User: The target is a bacterial acyltransferase.

Target sequence: MWRGLFINWLASSPLLVNPVRASLMRLYGIRTTTNGIRPGCYFAGRDVVIGADTFVNYRCFFDGSAPIRIGKKCGIGMEVLFCTSTHIMGSATERAGHVNPQPITVGDGCWIGARSVILPGVTIGDGCVIGAGAVVNKDCAPNGMYAGVPARRVKELPVED

Starting nanobody, numbered sequentially like the target: QVQLVESGGGLVQAGGSLRLSCAASGSIFSFSTAGWYRQAPGKQRELVAAILKDDDPYYADSVKGRFTISRDNAKNTVYLQMNSLKPGDTAVYYCNLRIRGLYNHKNYWGQGTQVTVSS

The predicted pose of the binder on its target:
Amino acid sequence: MWRGLFINWLASSPLLVNPVRASLMRLYGIRTTTNGIRPGCYFAGRDVVIGADTFVNYRCFFDGSAPIRIGKKCGIGMEVLFCTSTHIMGSATERAGHVNPQPITVGDGCWIGARSVILPGVTIGDGCVIGAGAVVNKDCAPNGMYAGVPARRVKELPVED
Amino acid sequence: QVQLVESGGGLVQAGGSLRLSCAASGSIFSFSTAGWYRQAPGKQRELVAAILKDDDPYYADSVKGRFTISRDNAKNTVYLQMNSLKPGDTAVYYCNLRIRGLYNHKNYWGQGTQVTVSS
């Protein structure tokens, strides 16, 4: 427990070059072959997979109370929040009821804009673009641009080379 | 080796119905994302309907209320029920399945099936 927190704080340091940071994250238990993780990222849980050639920009937060799966060749903008924690809605006297963490899946080739929030249970299909500052509360069908709060499909993206 | 077999296309009068099927064959563990795209002559291929997991399917605005996507995981098959067809629905329809293999997920495309809606 404390060792994991120490490694996570040490790995966030801007004094580390990217491959060293990635190695510390792998020691912590993050499954990835990418070395493209920028400083300041925090992994609260270990059940995180980051695909090959994916880039993770500064200060992203990976909740990890349920599985987080990110595909290959994604660009993750700075300060993206992957939130897997949630509750069954309780009574008027305690709305945050029984804990109910839900996984997040991001497909291949996605571009997740800075400061977006990916909510529990969301699946983002391959080839999506998520606009900066979006709150993604529903699954995103492939090859679309999603933006806003809550995020909605605002543009069809090409599927052909 | 995975192959997609599409069926159910054809010629139909406006107001009619068709049901497209897309079956995956070969060694697969599961498929996650399933979708139907269409391409009319001279136009970009566009997403018509999709299922990513198990609920809340996506539909393009032009087909909402008329088309229904469904899946049968036991048969590794995806369906598109097309009701109240219009001449503007005329296109080649392609299924797209994101299939979990031994190594990776991979997207597979069908060969396409022609749907023609006459007035």

Advisor: Every structure here is predicted, and each binding outcome comes from scoring a modelled interface, not from a measurement.

User: What does T33I do in the binder's CDR1?

Advisor: It is predicted to diminish binding. Thr33 rests against the target's Pro142. Ile33 keeps that contact and also reaches target Thr123, while binder Tyr58 gains hydrogen bonds to target Arg153 and Glu156. These added contacts do not explain the decline. The starting design remains the current lead.

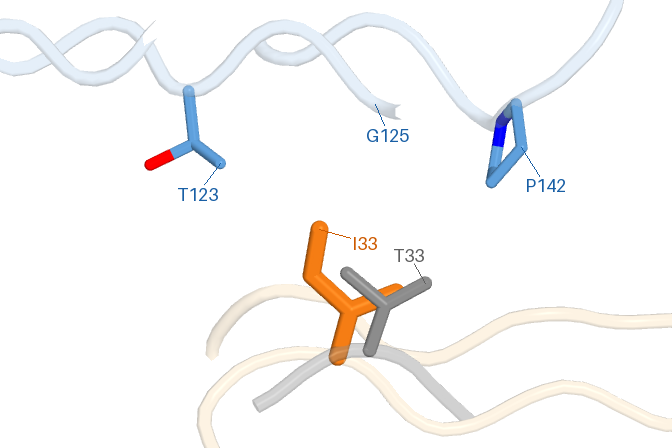
T33I near target Thr123 and Pro142, with the old side chain gray, the new one orange and target residues blue. Dashes in these pictures mark polar contacts in a single prediction; a bond that most other predictions lack is treated as absent in the text.

User: How about K53S in CDR2?

Advisor: Predicted binding is far weaker. Lys53 forms a salt bridge with the target's Asp139, hydrogen bonds to its Gly121 backbone and lies against its Thr123. With serine, the nanobody cannot be placed reliably, probably because this side chain has neither lysine's reach nor its charge.

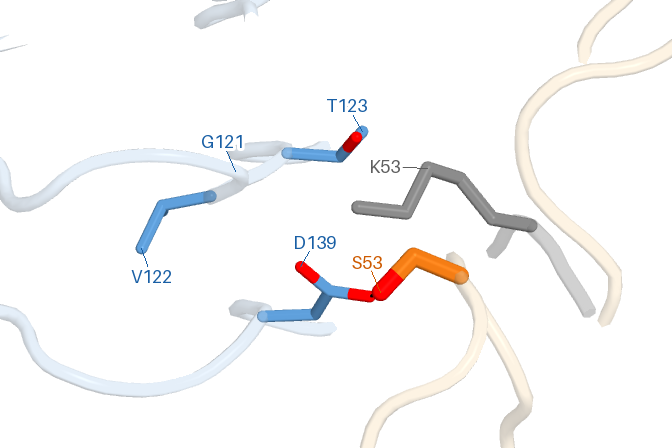
K53S beside target Gly121, Thr123 and Asp139.

User: What happens with N107K in CDR3?

Advisor: Computed binding goes down. Asn107 hydrogen bonds to target Asp126, whereas Lys107 only grazes it, and binder Thr33 loses its contact with target Pro142. An opposite charge is apparently not enough, perhaps because lysine is too long for this spacing.

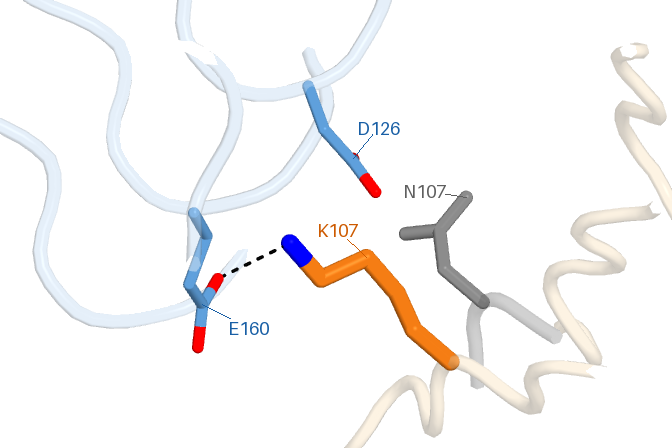
N107K with target Asp126 and Glu160.

User: And a variant combining L52D and D55E in CDR2 with N107W?

Advisor: It is far inferior by the score and has no dependable binding arrangement. In the current lead, Leu52 covers target Thr123 and Ala141, Asn107 bonds to target Asp126, and Asp55 makes no lasting contact. Repulsion between the new Asp52 and target Asp139 could hurt, as could tryptophan's bulk, but the mutations cannot be judged separately.

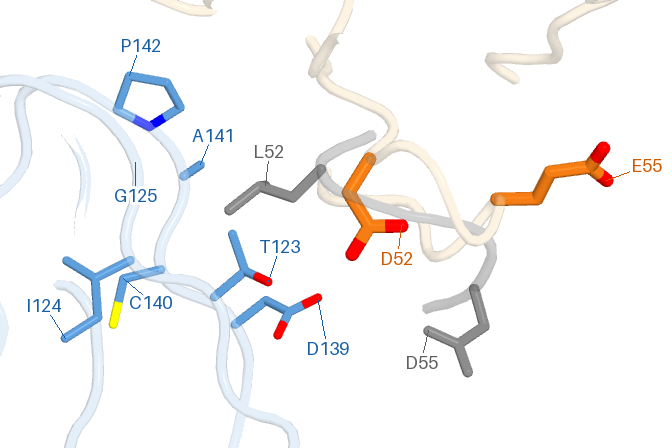
L52D and D55E laid onto the earlier design's pose, near target Thr123, Asp139 and Ala141.

User: What does K53H give?

Advisor: Computed binding drops sharply, and the model finds no convincing placement. Histidine is shorter than lysine and mostly neutral, so, like serine, it probably cannot replace the links to target Asp139 and Gly121. The binder keeps Lys53.

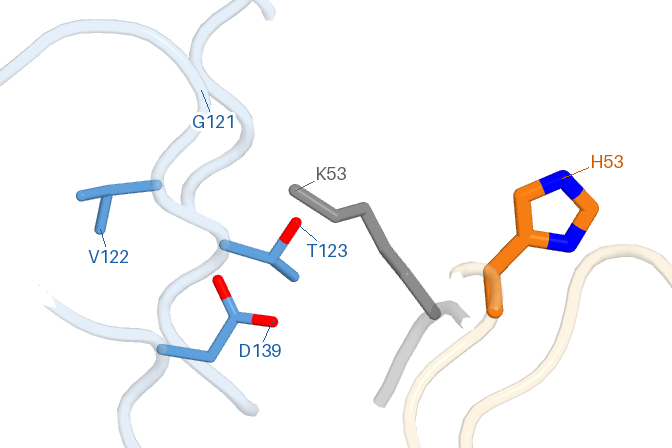
K53H laid onto the earlier design's pose, beside target Gly121, Thr123 and Asp139.

User: How does A50I in CDR2 fare?

Advisor: This mutation is predicted to diminish binding greatly. Ala50 only brushes target Ala141, and with isoleucine the nanobody's position becomes uncertain. A light contact need not mean spare room, and the branched side chain may crowd the target or neighbouring binder residues.

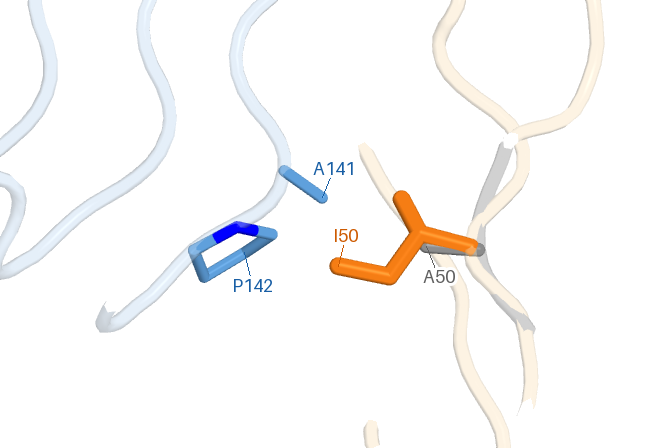
A50I laid onto the earlier design's pose, next to target Ala141 and Pro142.

User: What about S32L in CDR1 together with R98M and Y103L in CDR3?

Advisor: Predicted binding is stronger, so this variant becomes the current lead. Ser32 and Tyr103 have no consistent partners, but Leu32 lightly touches target Thr105 and Thr123, and Leu103 leans on target Arg31 while its backbone hydrogen bonds to target Arg69. Met98 gives up arginine's salt bridge with target Asp126 and settles against target Gly125.

The nanobody also shifts. Its Lys53 gains a backbone hydrogen bond to target Asp139, its Tyr58 bonds to target Glu156, and its Asn104 meets target Val49, while its Thr33, Leu52 and Trp109 lose some packing. Broader CDR3 engagement may outweigh the losses, though no single mutation can take the credit.

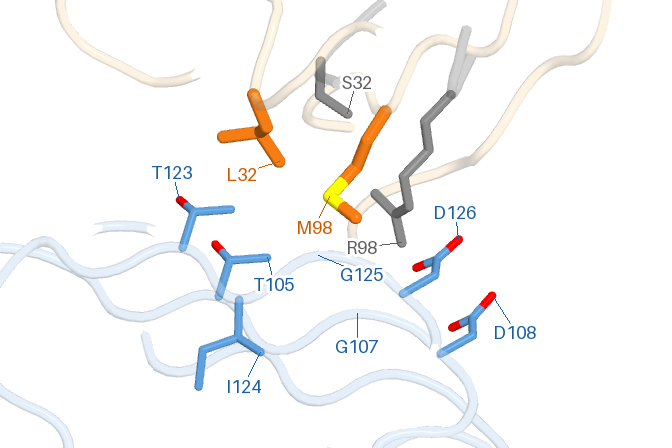
R98M and S32L near target Thr105, Thr123, Gly125 and Asp126.

User: On that background, what does M98E do?

Advisor: It makes predicted binding much weaker. Met98 lies against target Gly125, whereas the glutamate variant has no trustworthy pose. A likely reason is that it brings a negative charge close to target Asp126, which neither arginine nor methionine does.

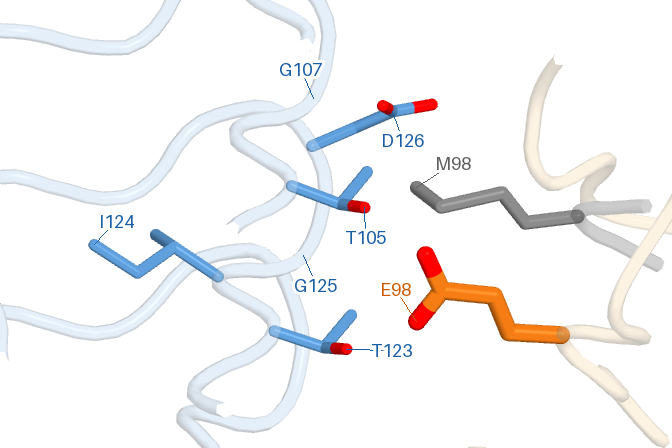
M98E with target Thr123, Gly125 and Asp126.

User: And L52M?

Advisor: Computed binding goes up, and Met52 is carried forward. In the shifted pose, Leu52 contacts target Asp139 and Ala141; methionine keeps both and adds target Cys140. Binder Tyr58 gains packing against target Glu156, although binder Lys53 loses its backbone bond to Asp139. A flexible, unbranched side chain may follow this target loop more closely.

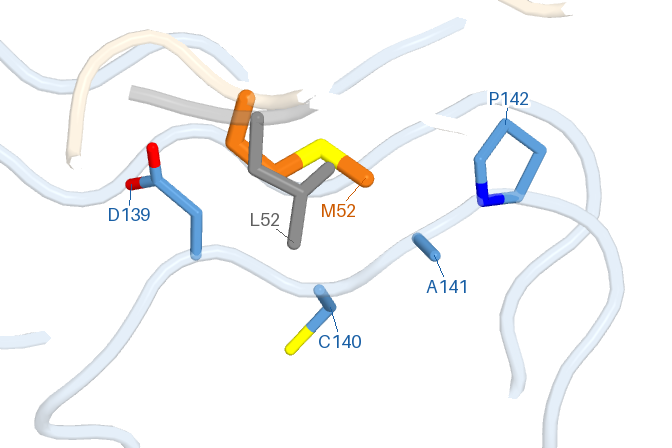
L52M along target Asp139, Cys140 and Ala141.

User: What does T33I do in this setting?

Advisor: Here it is predicted to boost binding, and it joins the current lead. Thr33 only skims target Thr123, whereas Ile33 spans target Thr123 and Pro142. Binder Met98 also reaches Thr123 and binder Lys53 regains its backbone bond to target Asp139, while binder Met52 lets go of target Cys140.

The same mutation is unfavorable in the starting design, with the same partners. The intervening mutations and shifted pose may leave a gap that the larger nonpolar side chain now fills.

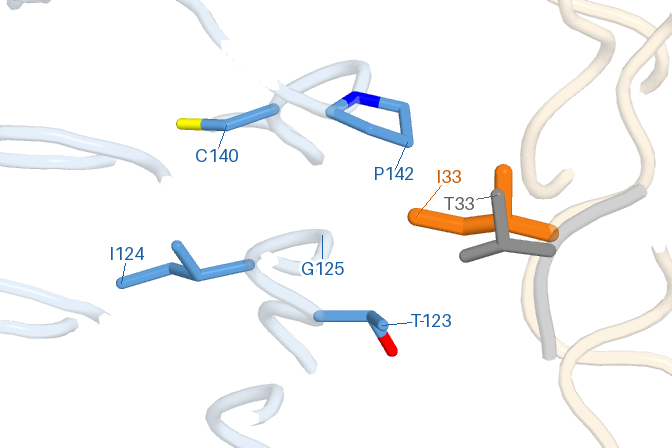
T33I with target Thr123, Cys140 and Pro142.

User: How do Y58F in CDR2, L103Y and N107S fare together?

Advisor: Predicted binding is about the same, so the current lead stands. Phe58 still rests on target Ala141 and Arg153 but loses tyrosine's packing and hydrogen bond with target Glu156. Tyr103 keeps the backbone bond to target Arg69 without covering target Arg31, and Ser107 preserves the bond to target Asp126.

Elsewhere, binder Tyr37 bonds to target Asn143, binder His105 trades its bond to target Asp108 for one to the target's Val106 backbone, and binder Leu32 leaves target Thr105. Gains and losses may cancel.

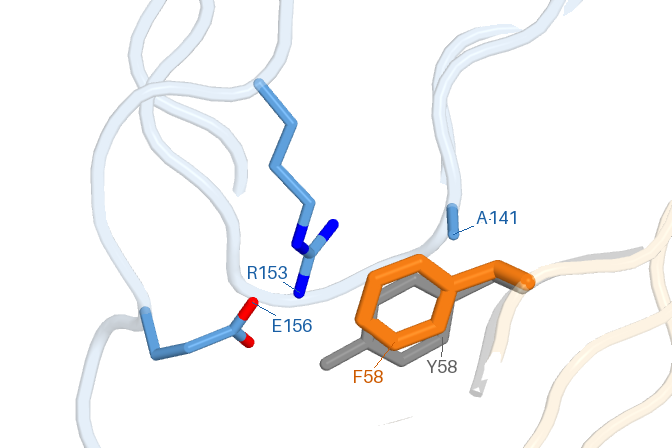
Y58F beside target Ala141, Arg153 and Glu156.

User: What is the effect of I33F?

Advisor: The variant is far inferior by the score. Phe33 retains target Pro142 but loses isoleucine's contact with target Thr123. Binder Leu47 and Asn104 come away from target Pro142 and Val49, respectively, and binder Lys53 loses its backbone bond to target Asp139. Such scattered losses suggest that the ring is too bulky for the surfaces to seat properly.

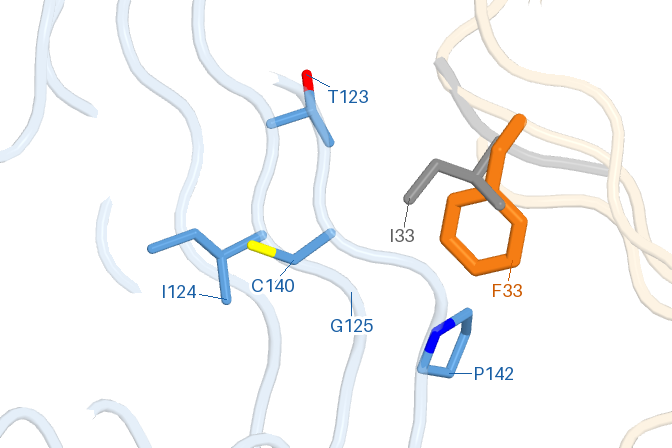
I33F near target Thr123 and Pro142.

User: What about Y58H?

Advisor: Computed binding holds roughly steady, and Tyr58 stays. His58 keeps the packing against target Ala141 and Arg153 and the hydrogen bond to target Glu156. It adds a bond to Arg153 but no longer packs against Glu156. The shared feature that matters may be a flat ring.

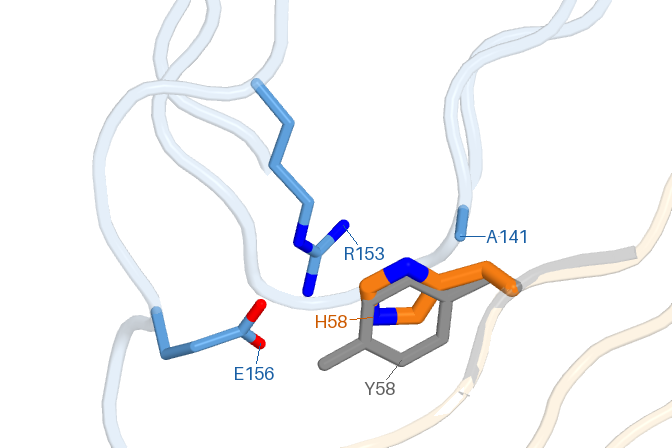
Y58H with target Ala141, Arg153 and Glu156.

User: And L103H?

Advisor: It is about level by the score, so Leu103 is retained. Both residues lie against target Arg31 and bond through their backbone to target Arg69. Histidine adds a hydrogen bond to Arg31 without evident benefit, possibly because it merely replaces bonds to water.

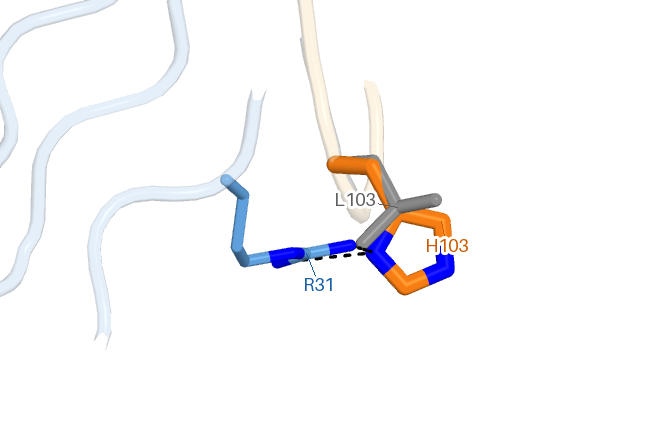
L103H beside target Arg31.

User: What happens with M52H and D56Y in CDR2 plus R100V in CDR3?

Advisor: Predicted binding is far weaker, with no reliable placement of the nanobody. In the current lead, Met52 sits against target Asp139 and Ala141, Asp56 grazes target Lys138, and Arg100 brushes target Pro103 and Thr105. A polar ring may fit position 52 poorly, but the other mutations remove charges and could alter the loops, so the cause is unresolved.

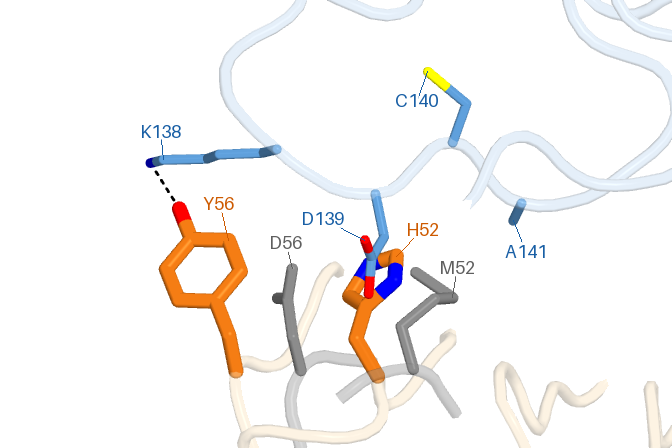
M52H and D56Y laid onto the earlier design's pose, near target Lys138, Asp139 and Ala141.

User: Which design is best overall?

Advisor: The current lead, carrying S32L, T33I, L52M, R98M and Y103L. Its predicted binding is far stronger than the starting design's, and its interface is modelled with confidence.

Final sequence: QVQLVESGGGLVQAGGSLRLSCAASGSIFSFLIAGWYRQAPGKQRELVAAIMKDDDPYYADSVKGRFTISRDNAKNTVYLQMNSLKPGDTAVYYCNLMIRGLLNHKNYWGQGTQVTVSS

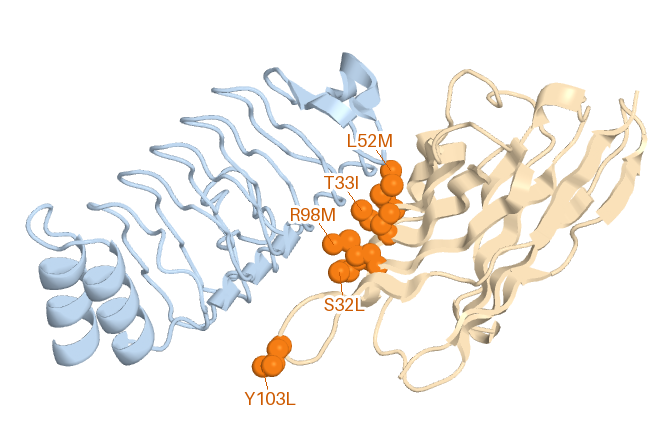
The whole final complex, with the target pale blue, the binder pale orange and side chains that differ from the start as orange spheres.

User: What does this target want from a binder?

Advisor: The predictions favor moderately sized nonpolar side chains over the target loops around Thr123 and Asp139 to Pro142. On the binder, that means Met52 and Ile33, the latter helping only once the other mutations are present. Leu32, Met98 and Leu103 are supported as a group.

Polar contacts complete the site. Binder position 53 favors lysine for reaching target Asp139 and Gly121, and position 107 suits a short hydrogen bonding partner for target Asp126. Binder residues 103 to 105 extend the interface to target Arg31, Val49, Arg69 and Asp108, while framework Tyr37, Arg45 and Leu47 meet target Val159, Glu160 and Pro142. There is latitude at binder position 58, which accepts different aromatic rings, and at 103, whose backbone bond survives side chain changes.

The predictions argue against serine or histidine at binder position 53, isoleucine at 50, phenylalanine at 33, glutamate at 98 and lysine at 107. Polar residues at 52 are also suspect, though they appear only alongside other mutations.